An aspartate sits on a β-strand of the TusA-related sulfurtransferase from Laceyella, a negative charge following a histidine, a valine and a leucine. That strand, the loop after it and a helix bearing two arginines make up the target surface considered here. The binder is a nanobody, and each mutant is built on the best design so far, called the template. All structures and binding effects described are predicted by computer, and none has been measured in a laboratory.

Target sequence: MEANHVLDCKGLQCPIPLIQTKRTVERLSVNEILELHTTDPGALQDIPVWARANGHTIVKQQTDGSTYRFWIKKGRRED

Starting nanobody: DVQLVESGGGLVQPGGSLRLSCAASGFTFSSYQMSWFRQAPGKEREFIGAIEDYDDYTYYAVSEKGRFTISRDNSKNTLYLQMNSLRPEDTAVYYCAAPGPRYTSPHAEHFKYWGQGTLVTVSS

Structure prediction before any mutation:
């Protein structure tokens, strides 16, 4: 699975990873995929909640040690 | 070709302030997120902060604790770093940088364009 953009937020504290994810996905085209990396454990809750609320899909998610990775596909519910 | 040139470094006393500039050329400056890094002797390059291309949104590494402010002037193709309340541990070579395509990152390995650096020495 290849992402259209990689947002590497490792080491950045809440709320920066969520804000940057929102900003980055906003600039993508529908069906483009963002690969997000973060070390903020709050993202495990915040990213899925935000994605569902905005019509985006998390197509893959991994945890590797303290690094959390999300592959987020931009949906059509962006108004 | 892309060129980034830092200036404004020098010797400053603890508690002092300094403003760094980064002159950019060879690319559409207003279309790039820009970042500042620093490298203290014997350490790896450390992310300081970034400023976005489209609305000047800024974010910073926790370690600077509100002492540094990043700004840009797209009409002059110039990035700025205002440093206040300087401490001896801020002594480092300061770099401006722009990321490679498809990346937004505070990590140096994802940055394609770098300046030569400007030395800041904070000494009592």
């Amino acid at each position: 699975m290849e992402a259209n953009h990689v947002l590497d937020c490792k080491g950045l504290q809440c709320p920066i990873p969520l804000i940057q994810t929102k900003r980055t996905v906003e600039r993508l085209s529908v069906n483009e995929i963002l690969e997000l990396h973060t070390t903020d454990p709050g993202a495990l809750q915040d990213i899925p909640v935000w994605a569902r609320a905005n019509g985006h899909t998390i197509v893959k998610q991994q945890t590797d040690g303290s690094t959390y990775r999300f592959w987020i596909k931009k949906g059509r519910r962006e108004d | 070709d892309v060129q980034l040139v830092e200036s404004g470094g020098g010797l400053v006393q603890p508690g002092g302030s300094l403003r760094l500039s980064c002159a950019a050329s060879g690319f559409t400056f207003s279309s790039y997120q820009m970042s500042w890094f620093r490298q203290a002797p014997g350490k790896e390059r450390e992310f300081i902060g970034a400023i976005e291309d489209y609305d000047d949104y800024t974010y910073y590494a926790v370690s600077e604790k509100g002492r540094f402010t990043i700004s840009r002037d797209n009409s002059k193709n110039t990035l700025y770093l205002q440093m206040n309340s300087l401490r001896p541990e801020d002594t480092a070579v300061y770099y401006c940088a722009a990321p490679g395509p498809r990346y937004t990152s505070p990590h140096a390995e994802h940055f394609k364009y770098w300046g030569q650096g400007t030395l800041v020495t904070v000494s009592s």

Residues are numbered sequentially along each chain, not by an antibody scheme. The starting nanobody, which is the first template, has no reliably predicted position on the target.

The first mutant changes tyrosine 57 to aspartate in CDR2, with arginine 102 to leucine and threonine 104 to isoleucine in CDR3. It ranks lower than the template. CDR2 becomes more acidic and CDR3 more hydrophobic, but neither design docks convincingly, so contacts cannot explain the drop.

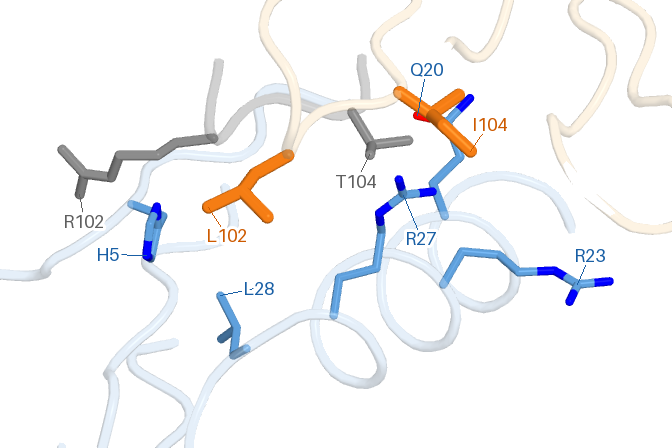
Arginine 102 to leucine and threonine 104 to isoleucine, with the old binder laid onto the new pose, old side chains gray, new ones orange, and target residues including His5, Arg23 and Arg27 blue. These views use one predicted model apiece and draw its polar contacts as dashes; some don't hold up in repeat predictions, and the text doesn't count them.

Changing tyrosine 57 to arginine alone is predicted to be deleterious. A flexible, positive side chain replaces an aromatic ring in CDR2, and the nanobody's placement stays uncertain.

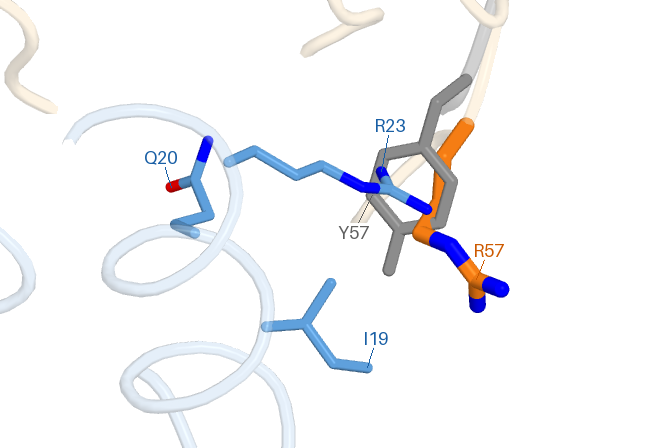
Tyrosine 57 to arginine, with target Ile19, Gln20 and Arg23.

A mutant combining tyrosine 54 to arginine, arginine 102 to leucine and tyrosine 103 to serine ranks lower. It removes two aromatic rings and moves a positive charge from CDR3 to CDR2, without producing an interface clear enough to interpret.

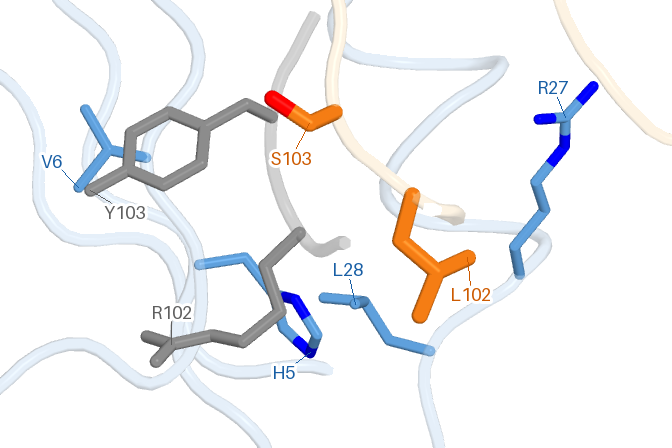
Arginine 102 to leucine and tyrosine 103 to serine, with the old binder overlaid on the new pose and target His5, Val6, Arg27 and Leu28 drawn.

In CDR3, histidine 107 to tyrosine is predicted to be deleterious. The ring grows and its hydrogen-bonding groups change, but without a dependable model of the complex the reason remains open.

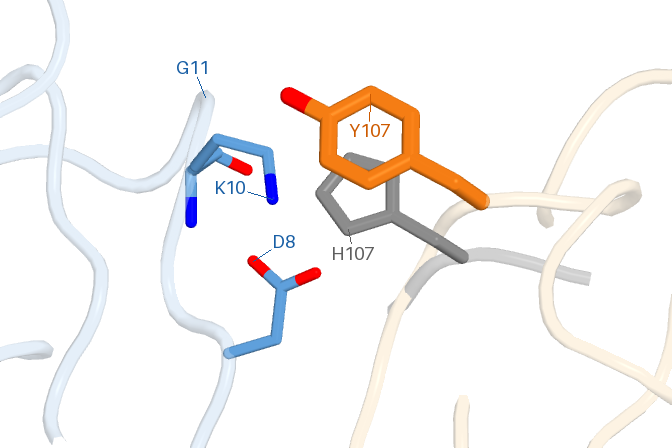
Histidine 107 to tyrosine, with target Asp8, Lys10 and Gly11.

Pairing tyrosine 59 to methionine with histidine 107 to tryptophan gives a mutant that ranks lower. CDR2 trades a ring for a flexible nonpolar chain, CDR3 gains bulk, and the binding mode is still unresolved.

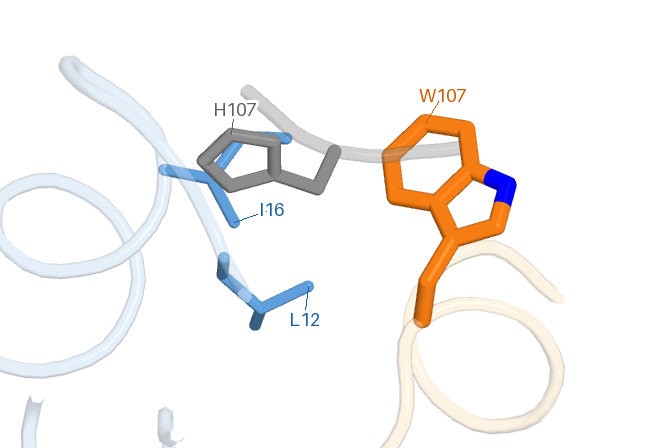
Histidine 107 to tryptophan, with the old binder superposed on the new pose and target Leu12 and Ile16 drawn.

Together, glutamate 52 to arginine, tyrosine 103 to tryptophan and proline 106 to tyrosine are predicted to be deleterious. They reverse a charge in CDR2 and enlarge two CDR3 side chains, giving up proline's restraint on the backbone. No trustworthy contacts show which change costs most, and the starting nanobody remains the template.

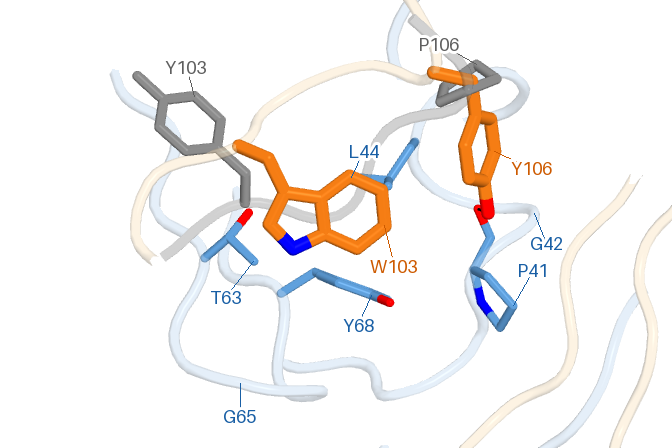
Proline 106 to tyrosine and tyrosine 103 to tryptophan, with the old binder laid onto the new pose and target residues including Pro41, Leu44 and Tyr68.

With glutamate 52 to arginine as its only change, the next mutant ranks higher and becomes the template. The nanobody now takes a well-defined position. Its Arg52 hydrogen-bonds to Gln20 and Thr24 on the target helix and rests against Arg23. Arginine's long reach and several hydrogen-bond donors may let it span the two polar residues, apparently outweighing the nearby positive charge of target Arg27. The previous mutant held this same change, so its CDR3 changes evidently masked the benefit.

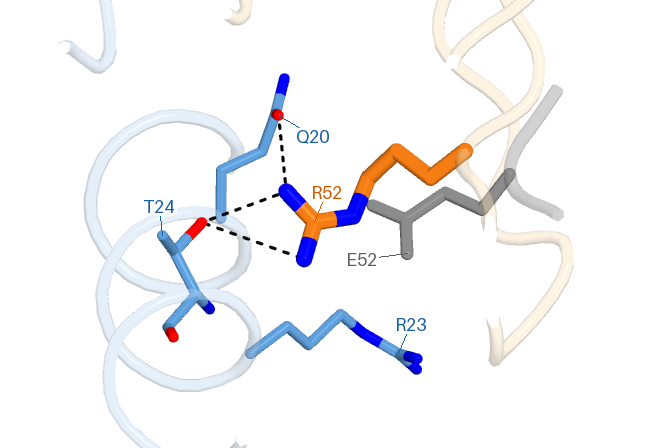
Glutamate 52 to arginine, with target Gln20, Arg23 and Thr24.

On this template, arginine 52 to glutamine ranks lower. The defined placement, with its bonds to target Gln20 and Thr24, is lost. Glutamine can form hydrogen bonds but is shorter and uncharged, which suggests that arginine contributes more than the mere removal of glutamate's negative charge. Arg52 stays.

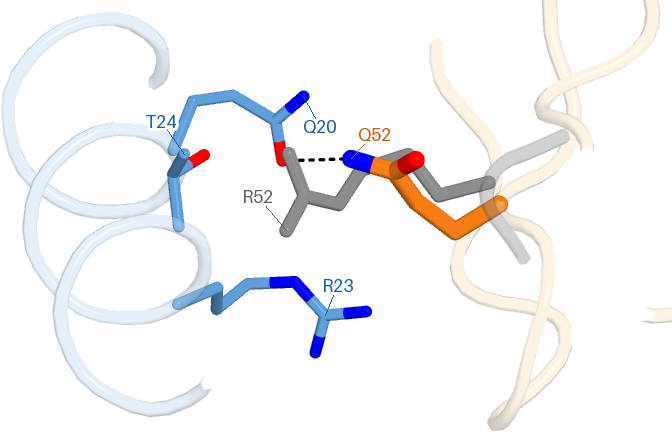
Arginine 52 to glutamine, with target Gln20, Arg23 and Thr24.

The combination of tyrosine 57 to phenylalanine, proline 99 to leucine and threonine 104 to aspartate is predicted to be beneficial, and all three enter the template. Phe57 keeps tyrosine's contacts with target Ile19, Gln20 and Arg23 and adds Ile16, a natural partner for a nonpolar ring. Leu99 in CDR3, like the proline before it, makes no lasting contact with the target.

Asp104 does what threonine did: it hydrogen-bonds to target His5, lies against Leu7, and pairs its backbone with those of Val6 and Asp8, much as neighbouring strands pair in a sheet. Meanwhile, binder Ser105 and Pro106 lose their contacts with target Asp8. With one contact gained and others lost, the improvement cannot be assigned to any one change.

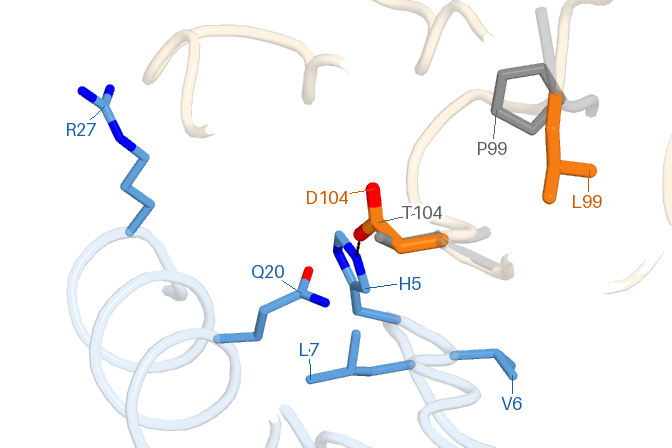
Threonine 104 to aspartate and proline 99 to leucine, with target His5, Val6, Leu7, Gln20 and Arg27.

Changing aspartate 53 to alanine and tyrosine 54 to phenylalanine, both in CDR2, yields a mutant that ranks far higher and takes over as template. Position 53 has no steady target contact before or after, and Phe54 lies against target Arg27 as tyrosine did. The visible gain is in CDR3, where Ser105 recovers its hydrogen bond to target Asp8, and both Ser105 and Pro106 touch that residue again. Removing a charge and a hydroxyl may let the whole nanobody settle better, although the two changes are not separated here.

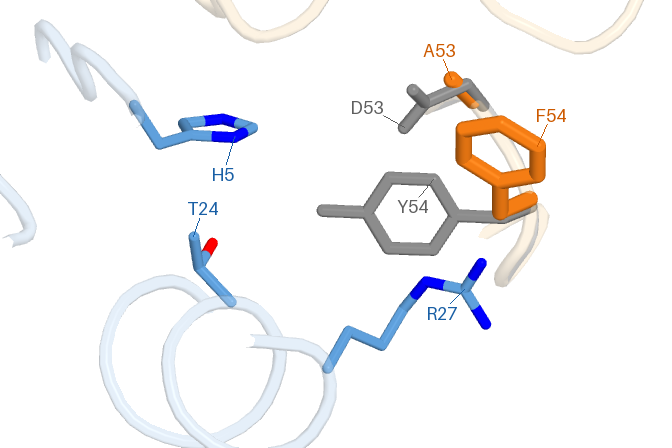
Tyrosine 54 to phenylalanine and aspartate 53 to alanine, with target His5, Thr24 and Arg27.

The next mutant carries phenylalanine 29 to isoleucine, phenylalanine 57 to tyrosine and aspartate 104 to threonine, and it ranks lower. Position 29 in CDR1 does not engage the target in either form, Tyr57 loses touch with target Ile16, and Thr104 keeps aspartate's contacts. Binder Pro101 and Arg102 gain hydrogen bonds from their backbones to target His5. Arg102 also bonds to the backbone of target Ala3, but stops packing against His5. Extra hydrogen bonds, then, do not guarantee a better design.

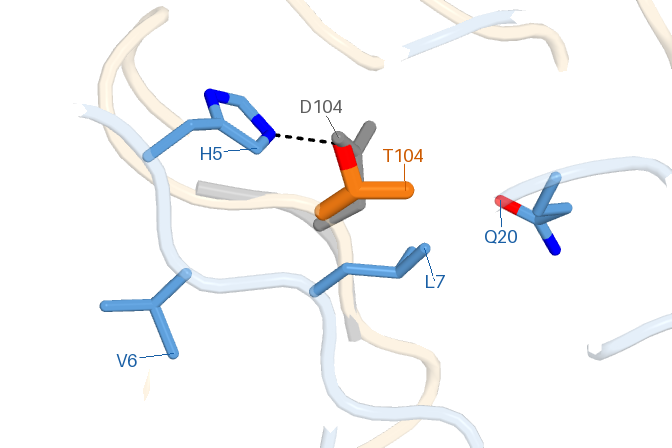
Aspartate 104 to threonine, with target His5, Val6, Leu7 and Gln20.

Phenylalanine 54 to glutamate with tyrosine 59 to histidine is predicted to be neutral, so the template stands. Glu54 still leans on target Arg27, but forms no salt bridge despite the opposite charges. His59 keeps the contacts with target Leu12 and Ile16 and exchanges packing on Gln20 for a hydrogen bond. Both positions may tolerate polar side chains that preserve contact, or the two effects may cancel.

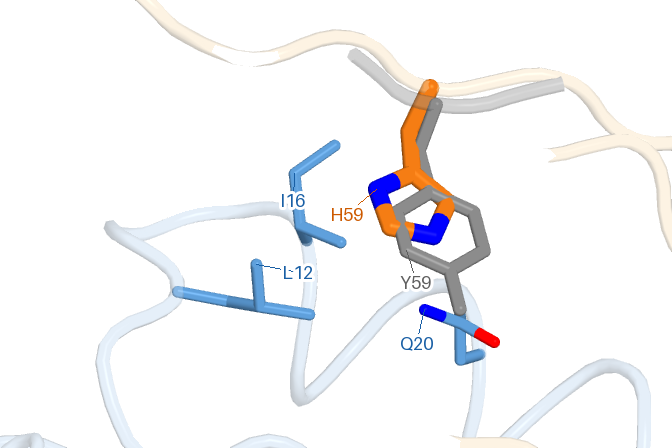
Tyrosine 59 to histidine, with target Leu12, Ile16 and Gln20.

Serine 105 to threonine, a single change in CDR3, is predicted to be strongly deleterious. In the template, Ser105 sits against target Asp8 and hydrogen-bonds to it, whereas the mutant can no longer be placed reliably. Threonine keeps the hydroxyl but adds a methyl group close to the backbone. That branch probably crowds a tight spot or disturbs the shape of the loop.

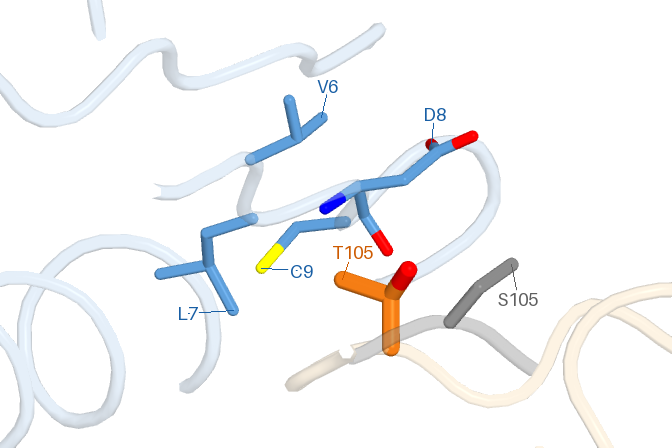
Serine 105 to threonine, with target Val6, Leu7, Asp8 and Cys9.

A mutant with arginine 52 to glutamate, phenylalanine 54 to tyrosine and aspartate 104 to threonine ranks far lower. Glu52 keeps a hydrogen bond to target Gln20 and gains a salt bridge with Arg27, but loses the bond to Thr24 and the packing against Gln20. Positions 54 and 104 keep their partners, while binder Pro101 and Arg102 shift as in the earlier mutant that restored Thr104. Given the single changes at position 52, losing arginine is a likely contributor, and the new salt bridge does not rescue the design.

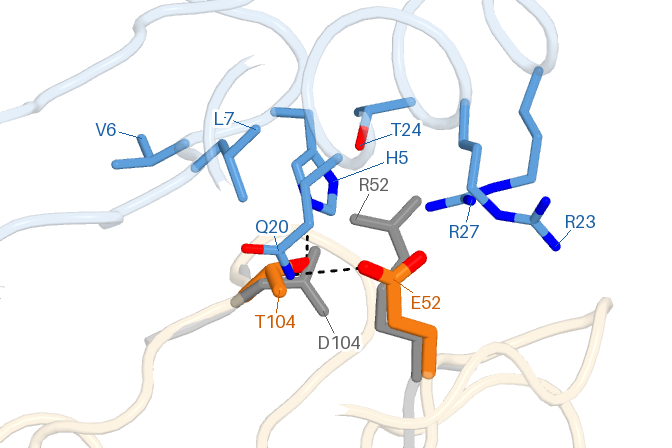
Aspartate 104 to threonine and arginine 52 to glutamate, with target residues including His5, Gln20, Thr24 and Arg27.

Combining phenylalanine 29 to isoleucine, aspartate 104 to threonine and histidine 107 to asparagine is predicted to be deleterious. His107 hydrogen-bonds to target Asp8 and the backbone of Lys10, and also packs against Lys10, whereas the smaller Asn107 only grazes Asp8. Binder Arg52 and Arg102 lose their packing on target Gln20 and His5, respectively, although the binder's backbone gains hydrogen bonds to Arg27 and His5. The lost histidine contacts are a plausible cost, but the other two changes also appear in an earlier mutant that ranks lower.

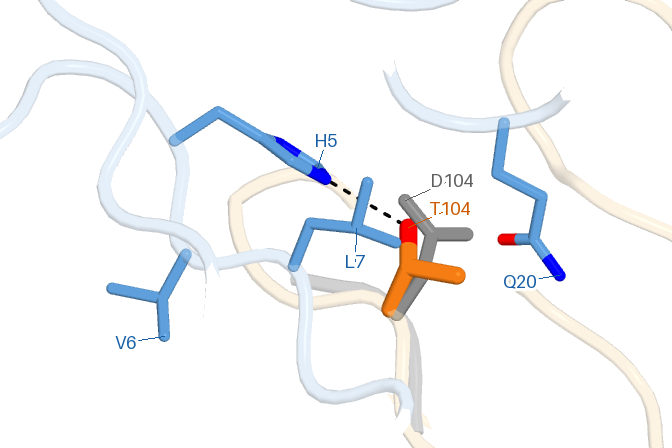
Aspartate 104 to threonine, shown with target His5, Val6, Leu7 and Gln20.

With phenylalanine 29 to isoleucine, alanine 53 to proline and aspartate 104 to threonine, the nanobody ranks lower. Positions 29 and 53 still make no steady target contact, and Thr104 preserves the strand pairing. Binder Arg52 shifts its packing from target Gln20 to Arg23, while target His5 gains a bond to the backbone of binder Pro101 and loses its packing with Arg102. That packing disappears whenever Thr104 is restored, hinting that aspartate helps indirectly through the shape of the loop, though this change is never tested alone.

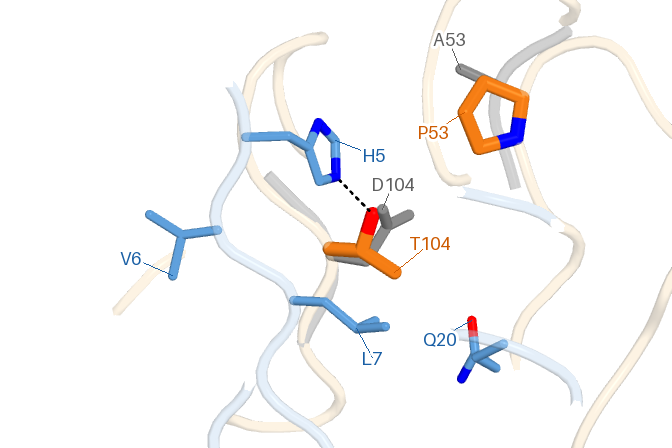
Aspartate 104 to threonine and alanine 53 to proline, with target His5, Val6, Leu7 and Gln20.

On its own, phenylalanine 57 to tyrosine is predicted to be neutral, and the template keeps Phe57. The ring still covers target Ile19, Gln20 and Arg23, and losing Ile16 makes little difference. This suggests that the earlier gain and loss involving this exchange owe more to the accompanying changes.

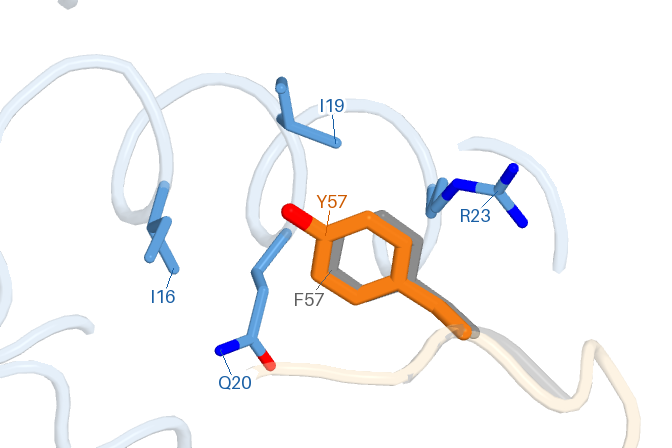
Phenylalanine 57 to tyrosine, with target Ile16, Ile19, Gln20 and Arg23.

The best design overall carries glutamate 52 to arginine, aspartate 53 to alanine, tyrosine 54 to phenylalanine, tyrosine 57 to phenylalanine, proline 99 to leucine and threonine 104 to aspartate. It ranks far higher than the starting nanobody, and its interface is predicted with confidence.

Final nanobody: DVQLVESGGGLVQPGGSLRLSCAASGFTFSSYQMSWFRQAPGKEREFIGAIRAFDDFTYYAVSEKGRFTISRDNSKNTLYLQMNSLRPEDTAVYYCAALGPRYDSPHAEHFKYWGQGTLVTVSS

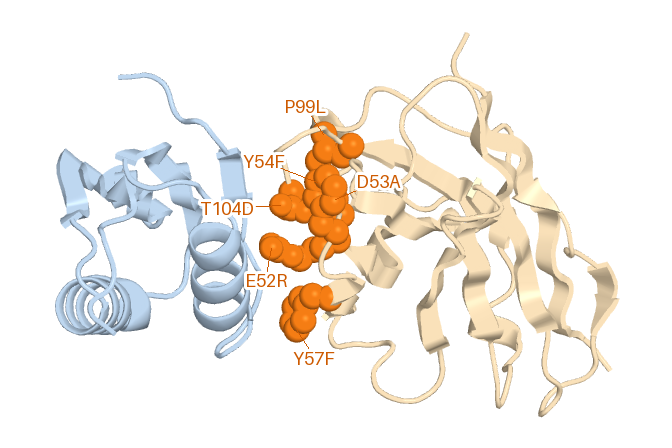
The whole final complex, with the target pale blue, the binder pale orange and the side chains that differ from the start as orange spheres.

The predictions favor a binder that holds the target's helix with CDR2 and its strand with CDR3. On the helix side, they favor arginine at position 52, bonding to target Gln20 and Thr24, and an aromatic ring at 57, either phenylalanine or tyrosine, over Ile19, Gln20 and Arg23. Binder Asp55 forms a salt bridge with target Arg23, and framework Val62 touches target Gln13. Ala53 and Phe54 are favored as a pair. Position 54, against target Arg27, and position 59, against Leu12 and Ile16, also accept glutamate and histidine when changed together.

On the strand side, the favored loop pairs the backbone of Arg102 with target Val6, and that of Asp104 with Val6 and Asp8. Arg102 adds a salt bridge to target Glu32, and Tyr103 rests on target Val6. Binder Ser105, Pro106 and His107 gather around target Asp8, with a small, unbranched serine strongly preferred over threonine at 105.

The clearest things to avoid are that threonine and the shorter polar side chains tried at 52. Threonine at 104, isoleucine at 29 and asparagine at 107 are also suspect, though judged only in combination. Against this target, the predictions favor preserving the fit around Gln20, Thr24 and Asp8 over adding hydrogen bonds or salt bridges elsewhere.